Antibody Fv design against a Candidatus Moranbacteria endonuclease

Target endonuclease: MITVYALYDRISEQIYVGMTNDLERRISEHKRGQSFYTKRFKDFHLIYSEEFANYVDGRKKEKSLKNASGKEFLRGLIKQAGVV

Starting Fv: VH: QVQLQQSDAELVKPGASVKISCKASGYVFIFYMMHWVKQKPEQGLEWIGYILPANGNTKYNEKFKGKATLTADKSSSTAYMQLNSLTSEDSAVYFCKMFLSKYWGQGTTLTVSS VL: DIVMTQSQKFMSTSLGNRVSVTCKASQNVGSRLAWFQQKPGQSPKTLIYSASNRYSGVPDRFTGSGSGTDFTLTINNVQSEDLAEYFCQQSNYSPRTFGGGTKLEIK

The two are predicted to dock like this:
Amino acid sequence: MITVYALYDRISEQIYVGMTNDLERRISEHKRGQSFYTKRFKDFHLIYSEEFANYVDGRKKEKSLKNASGKEFLRGLIKQAGVV
Amino acid sequence: QVQLQQSDAELVKPGASVKISCKASGYVFIFYMMHWVKQKPEQGLEWIGYILPANGNTKYNEKFKGKATLTADKSSSTAYMQLNSLTSEDSAVYFCKMFLSKYWGQGTTLTVSS
Amino acid sequence: DIVMTQSQKFMSTSLGNRVSVTCKASQNVGSRLAWFQQKPGQSPKTLIYSASNRYSGVPDRFTGSGSGTDFTLTINNVQSEDLAEYFCQQSNYSPRTFGGGTKLEIK
Repeated sequence: MITVYALYDRISEQIYVGMTNDLERRISEHKRGQSFYTKRFKDFHLIYSEEFANYVDGRKKEKSLKNASGKEFLRGLIKQAGVV
Repeated sequence: QVQLQQSDAELVKPGASVKISCKASGYVFIFYMMHWVKQKPEQGLEWIGYILPANGNTKYNEKFKGKATLTADKSSSTAYMQLNSLTSEDSAVYFCKMFLSKYWGQGTTLTVSS
Repeated sequence: DIVMTQSQKFMSTSLGNRVSVTCKASQNVGSRLAWFQQKPGQSPKTLIYSASNRYSGVPDRFTGSGSGTDFTLTINNVQSEDLAEYFCQQSNYSPRTFGGGTKLEIK
């Protein structure tokens, strides 16, 4: 099982899109500052999560969320969730 | 301190619906998935599904699709599970559980009896 | 669905002893395995995630090991408060599935 997820940092207002085979472990690593891209995130939140049966489908979704239209979609979820 | 406070035990008749609540405190509710688990003494534990309150995204065990509906109210920090078309097979203790936490709710006992 | 087998339903031990609770998956689940403790009359509490990682506040006498299909929860220096039922759960395949449980009795 592959999980595609997105984090939003309220302080930097940055979005991180990631893919993992173990969401619990990966989020714990982010919280401990053990991820290069998110170690500067001071107030981050899980705003998206989707599970896939295989790597290929997960990778396709990850790439789609990292492009401009994908980030616009994620910005819409952030607004709807009330985190801004 | 994280707390998950579930609604009181329910005694209901077959065919009814019930809505079990799980009120969260001690953390930012909308940023953690809430899982639901069914426990029967002889059949053990079954995973029902989860909801991510931030965007309402859900994942269900196929066995519970159509039986269970997961929702969340961000303003009250409360997750809900509605169980429809109740039968005796639905009699169990139901738990909510916060993602990435050791803490579970105290459980809600559902008894479906004619 | 992935079947999680805990072959021993009951175990007895004495204070201070070391016990091992085993869990076998019907397919390779990698390290996507958690261990739960449920004391009599209480809700479960998660001890271990990702096969070997303890949650904060879980005593270090609880150790998770294994990967793939064979997993072990080891309890060193068993204490009276460890009287409980222990469950494994895999989360590598949907749906997430639990083992049948192992009841630890302390004599």

The site centred on a target strand running from Leu46 to Glu51, with helical residues Leu23, Glu24 and Leu77 and loop residues Met1, Asn21 and Asp22 around it. VH approached the strand and helices, while VL met Met1 and the acidic Asp22, Glu24 and Glu51. Binder residues are marked VH or VL, and numbering is sequential along each chain, without a standard antibody scheme.

All structures and effects described here were computed, not measured, and may not reflect real binding. Each candidate was built on and compared with the template, meaning the best design up to that point.

1. As far as predicted binding went, VH L52Q was strongly beneficial. In CDR-H2, VH Leu52 had rested against target Tyr48. Glutamine kept that contact and added a hydrogen bond to the backbone of target Ser49. An exposed strand offers backbone groups that an amide can pair with and leucine cannot, which probably explained the gain, although other contacts also shifted. This candidate became the template.

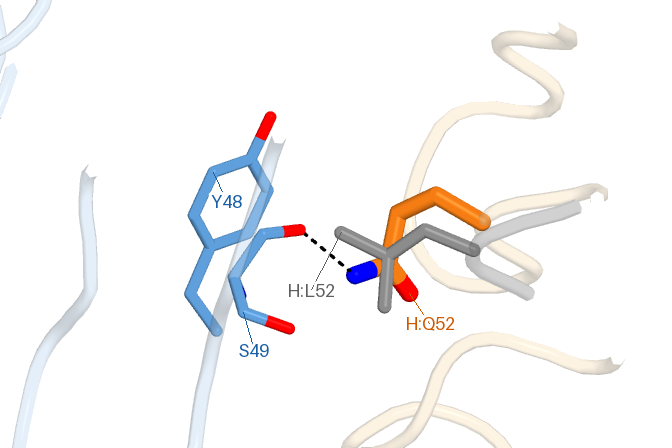
VH L52Q beside target Tyr48 and Ser49, with the old binder laid onto the new pose (old side chain gray, new one orange, target residues blue). Here and below, any dashes link polar atoms that lie close in one sampled model; a bond that most other predictions lack is treated as absent in the text.

2. Modelled binding after VH F99Q + VL Y55R was improved. In CDR-H3, VH residue 99 traded packing against target Leu23 for a hydrogen bond to target Ser49. In CDR-L2, VL Tyr55 had only grazed target Glu24, whereas arginine formed a salt bridge with it. Each new side chain found a suitable polar partner, so either could have been responsible. Both were carried forward.

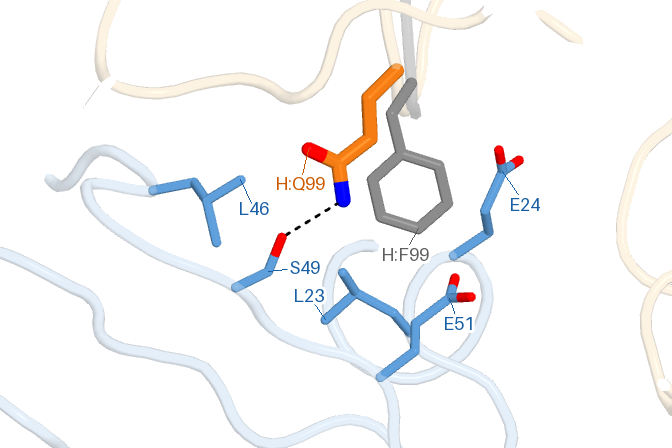
VH F99Q among target Leu23, Glu24, Leu46, Ser49 and Glu51.

3. With VH L100K + VL N53F, engagement with the target was expected to be impaired. VH Leu100 in CDR-H3 had lain against target Leu23 and Glu24, but lysine hardly reached Glu24 despite its opposite charge. VL residue 53 in CDR-L2 made no lasting contact in either form. Lost leucine packing was therefore the likelier cause, and the template was kept.

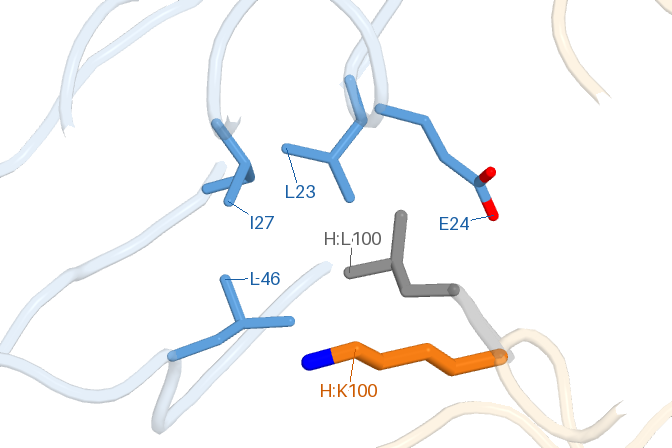
VH L100K with target Leu23, Glu24, Ile27 and Leu46.

4. The affinity of the VH Q99N candidate was estimated to be lower than the template's. VH Gln99 had hydrogen-bonded to target Ser49, which asparagine only brushed. The two side chains carry the same amide, but asparagine is one methylene shorter, suggesting that reach mattered here. Glutamine stayed.

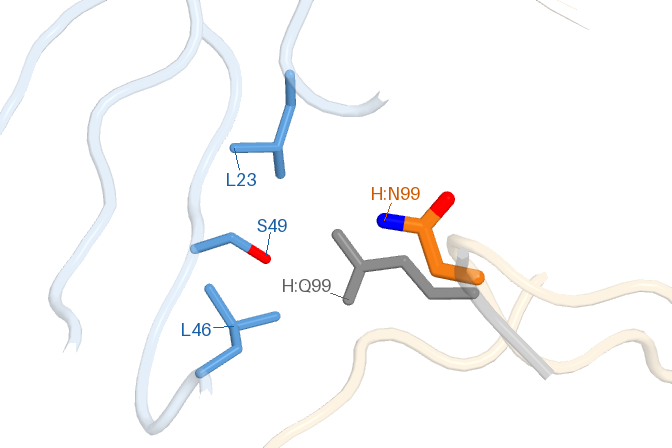
VH Q99N near target Leu23, Leu46 and Ser49.

5. VH N55K + VH N57D did essentially nothing to computed binding. In CDR-H2, VH Asn55 had hydrogen-bonded to target Tyr48; lysine instead packed against target Tyr48 and Phe73, close to the positive target Lys61. VH Asn57 had skimmed target Tyr48 and Glu50, and aspartate put a negative charge beside that glutamate. Added packing may have offset the lost bond and the like charges. Neither substitution was kept.

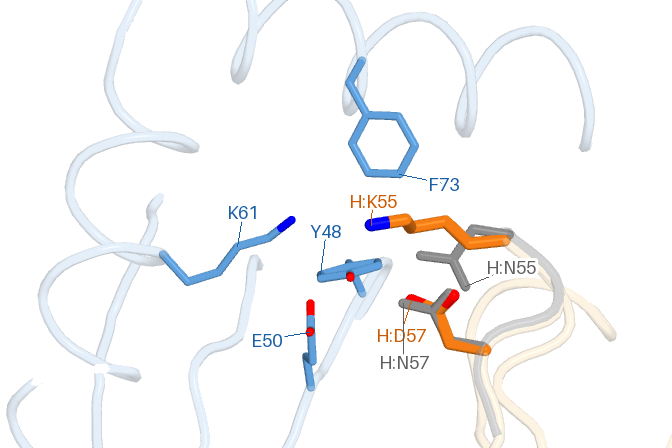
VH N55K + VH N57D with target Tyr48, Glu50, Lys61 and Phe73.

6. The prediction placed VH M33Q + VH N55D + VH G56D above the template. In CDR-H1, VH Met33 had made only glancing contact with target Ser49 and Glu51, whereas glutamine hydrogen-bonded to the backbone and side chain of Ser49. VH Asp55 kept the bond to target Tyr48 and added packing against that ring and target Phe73, though its charge lay near target Glu50. VH residue 56, also in CDR-H2, had no stable contact before or after. Nearby, VH Tyr50 and VH Asn57 gained hydrogen bonds to the strand. Fuller pairing with the strand plausibly helped, but no substitution was tested alone. All three entered the template.

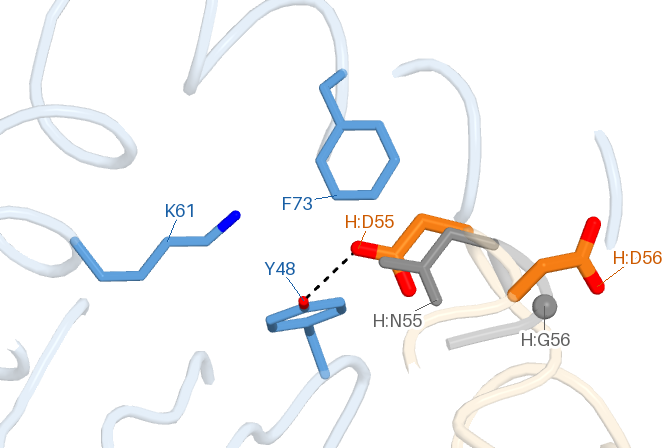
VH N55D + VH G56D with target Tyr48, Lys61 and Phe73.

7. For predicted binding, VH A54L + VH D55I + VL R96N was strongly detrimental. In CDR-H2, VH Ala54 had touched target Tyr48 and Leu77, while leucine touched target Ile47 and Leu77. VH Ile55 still lay against target Tyr48 but lost the hydrogen bond to it and the contact with target Phe73. In CDR-L3, VL Arg96 had formed a salt bridge with target Glu51, and asparagine found no steady partner. Any of these losses could have contributed, and the template stood.

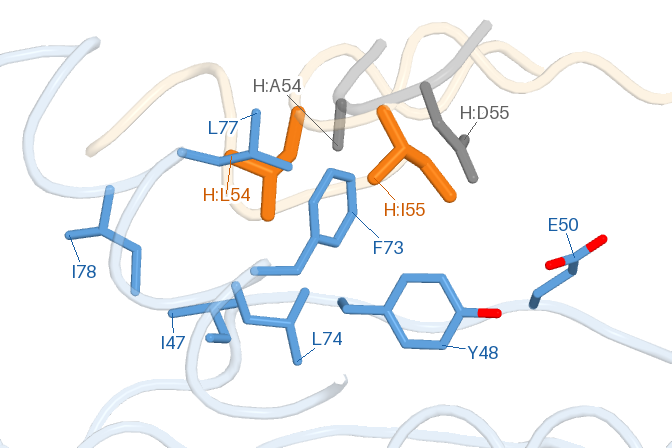
VH A54L + VH D55I among target Ile47, Tyr48, Glu50, Phe73 and Leu77.

8. Modelled binding after VL R96I was greatly reduced. The salt bridge to target Glu51 disappeared, leaving isoleucine in faint contact with target Met1. Because this substitution came alone, it pointed to a need for arginine's long, positive side chain, and suggested that its removal could explain much of the previous result. VL Arg96 was retained.

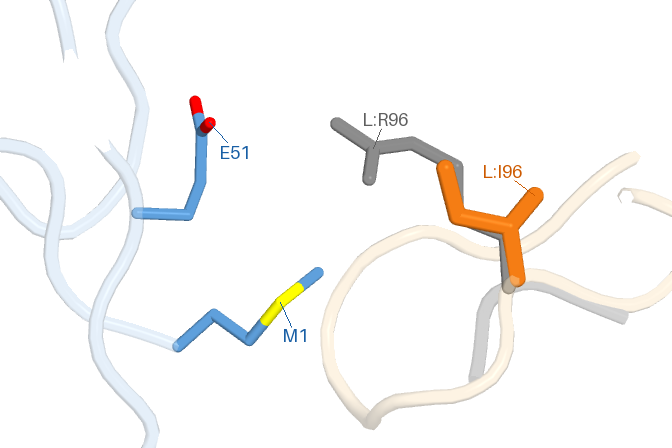
VL R96I with target Met1 and Glu51.

9. Once the binder took on VH Y50Q + VH N57L, its engagement was expected to weaken. VH Tyr50 in CDR-H2 had packed against target Glu51 and bonded to its backbone; glutamine bonded to its side chain instead. VH Leu57 kept asparagine's packing against target Glu50 but not its hydrogen bond. Although new hydrogen bonds formed around target Glu51, the salt bridges from VH Lys59 to target Glu50 and from VL Arg96 to target Glu51 were lost, probably a poor exchange. The candidate was set aside.

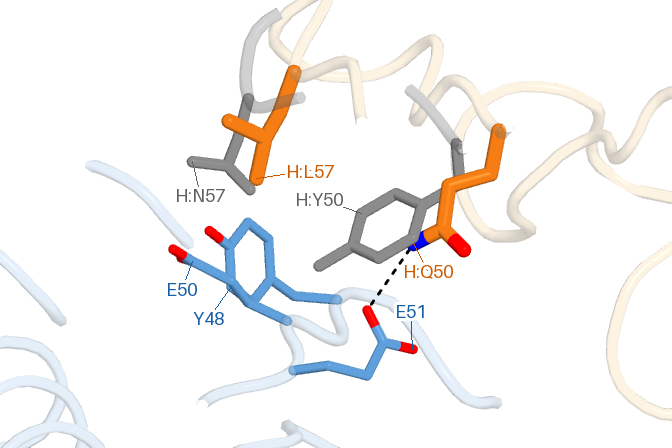
VH Y50Q + VH N57L beside target Tyr48, Glu50 and Glu51.

10. The affinity of VH D55F + VH L100R + VL Y49K was estimated to be far lower than the template's. VH Phe55 contacted target Tyr48 and Phe73 without aspartate's hydrogen bond, and VH Gln52 and VH Ala54 lost their packing against that tyrosine. VH Arg100 gave up target Leu23 for Ile27 and formed a salt bridge with target Glu24, but approached the positive target Lys31. At framework position VL 49, lysine kept tyrosine's contact with target Glu24 and added a salt bridge. The extra charge pairing apparently failed to repay the disturbed packing, and nothing was carried forward.

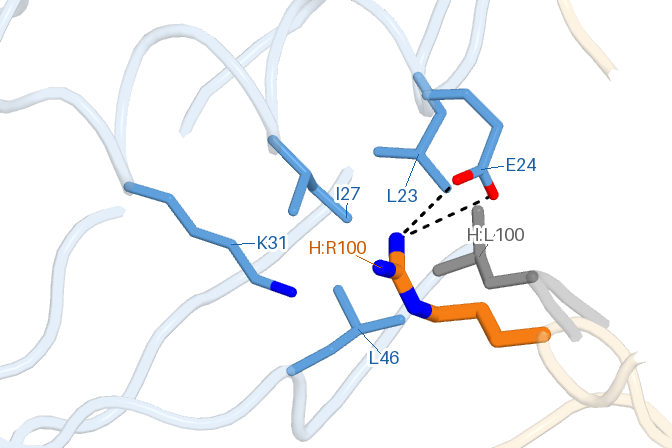
VH L100R among target Leu23, Glu24, Ile27, Lys31 and Leu46.

11. Relative to the template, VH F31H + VH L100D + VL R32N sharply reduced computed binding. No reliable pose emerged, so only the old contacts offered clues. VH Phe31 in CDR-H1 had nestled among target Leu46, Ile47, Leu77, Ala81 and Val83, and VH Leu100 against target Leu23 and Glu24. VL Arg32 in CDR-L1 had paired with target Asp22 and bonded to the backbone of target Asn21. The substitutions plausibly weakened both hydrophobic packing and charge matching. The template was unchanged.

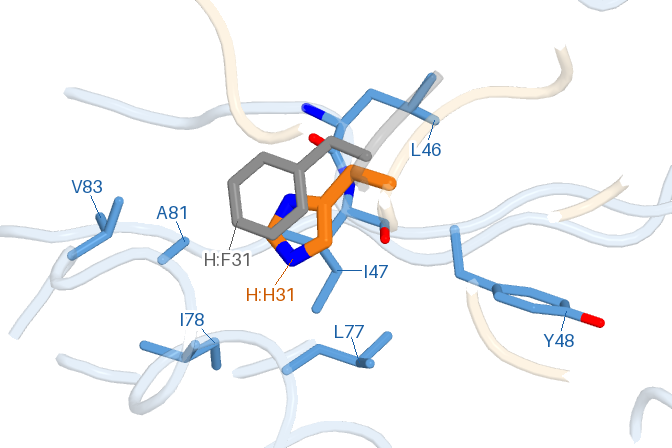
VH F31H laid onto the earlier design's pose, with target Leu46, Ile47, Leu77, Ala81 and Val83.

12. The prediction put VH V28A + VH N57P far below the template. VH residue 28 in CDR-H1 scarcely met target Ala81 in either form. VH Pro57 stayed against target Glu50 but lost asparagine's hydrogen bond, and VH Gln52 lost its bond to the target Ser49 backbone. Proline restricts backbone geometry and may have distorted CDR-H2. Both substitutions were dropped.

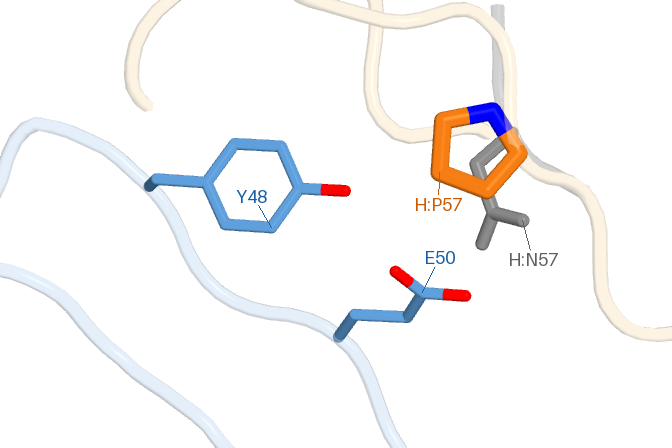
VH N57P beside target Tyr48 and Glu50.

13. In terms of predicted binding, VH F31Y + VH Y32Q + VL R96F was highly detrimental. In the template, VH Phe31 had occupied the hydrophobic patch, its CDR-H1 neighbour VH Tyr32 had leaned on target Leu46, and VL Arg96 had paired with target Glu51. The candidate could not be placed with confidence, leaving its contacts unknown. Losing the arginine was a plausible cause, given candidate 8, though the VH changes may also have hurt. None was adopted.

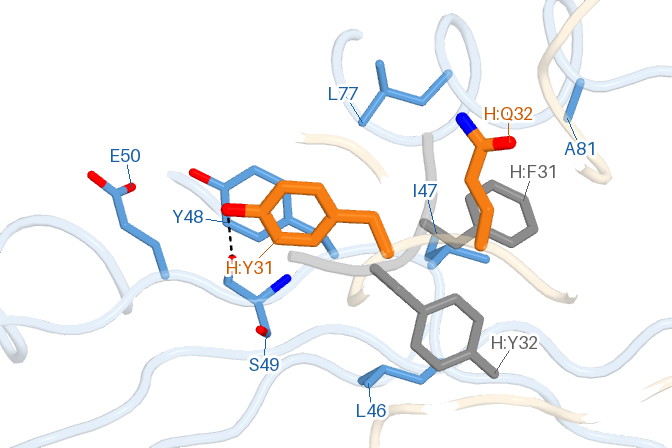
VH F31Y + VH Y32Q with target Leu46, Ile47, Tyr48, Leu77 and Ala81.

14. Modelled binding after VH Q99S + VL R96Y was much reduced. The pose was again uncertain, so the explanation rested on chemistry. Serine was probably too short to reproduce the bond from VH Gln99 to target Ser49, and tyrosine lacked the charge for a salt bridge with target Glu51. This reading agreed with candidates 4 and 8, and the template remained.

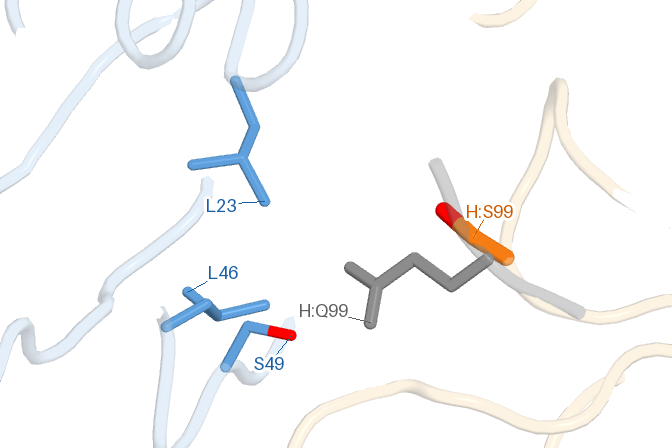
VH Q99S laid onto the earlier design's pose, with target Leu23, Leu46 and Ser49.

15. With VH N57K, engagement with the target was predicted to be impaired. Lysine kept the packing against target Glu50 and replaced asparagine's hydrogen bond with a salt bridge, but came near the positive target Lys61. VH Gln33 also lost its bonds to target Ser49, and the contacts of VH Gln52 rearranged. The new salt bridge seemed to be outweighed by these changes around it, and VH Asn57 stayed.

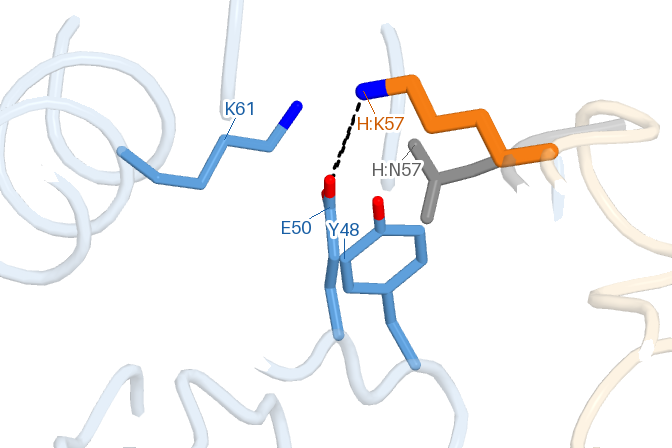
VH N57K with target Tyr48, Glu50 and Lys61.

The best design overall was candidate 6, which carried VH M33Q + VH L52Q + VH N55D + VH G56D + VH F99Q + VL Y55R. It was predicted to bind far better than the starting Fv, with a confidently modelled interface.

Final Fv: VH: QVQLQQSDAELVKPGASVKISCKASGYVFIFYQMHWVKQKPEQGLEWIGYIQPADDNTKYNEKFKGKATLTADKSSSTAYMQLNSLTSEDSAVYFCKMQLSKYWGQGTTLTVSS VL: DIVMTQSQKFMSTSLGNRVSVTCKASQNVGSRLAWFQQKPGQSPKTLIYSASNRRSGVPDRFTGSGSGTDFTLTINNVQSEDLAEYFCQQSNYSPRTFGGGTKLEIK

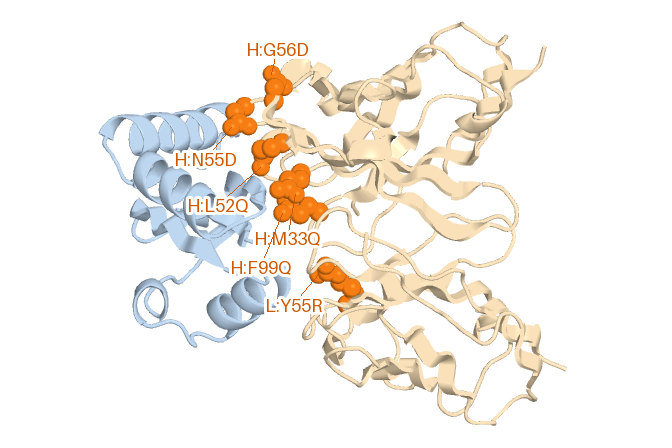
The whole final complex, with the target pale blue, the binder pale orange and side chains that differ from the start as orange spheres.

The predictions favored a binder that met the target strand with hydrogen-bonding side chains. Glutamines at VH 33, 52 and 99 converged on target Ser49, with single substitutions supporting the choice at VH 52 and VH 99. VH Tyr50, VH Asp55 and VH Asn57 extended this network to target Glu51, Tyr48 and Glu50, respectively.

Around the strand, the favored design set positive side chains against acidic ones. The clearest case was VL Arg96 with target Glu51, accompanied by VL Arg55 with target Glu24, VL Arg32 with target Asp22 and VH Lys59 with target Glu50. It also kept hydrophobic side chains at VH 31, on the patch around target Ile47 and Leu77, and at VH 100, against target Leu23, although these positions were only changed alongside others.

The predictions disfavored removing VL Arg96, shortening VH Gln99 and placing lysine at VH 57. Less certainly, they disfavored a charge at VH 100, a hydrophobic residue at VH 55, and leucine or proline at VH 57. An added salt bridge was no assurance of better predicted binding when existing packing or strand hydrogen bonds were lost with it.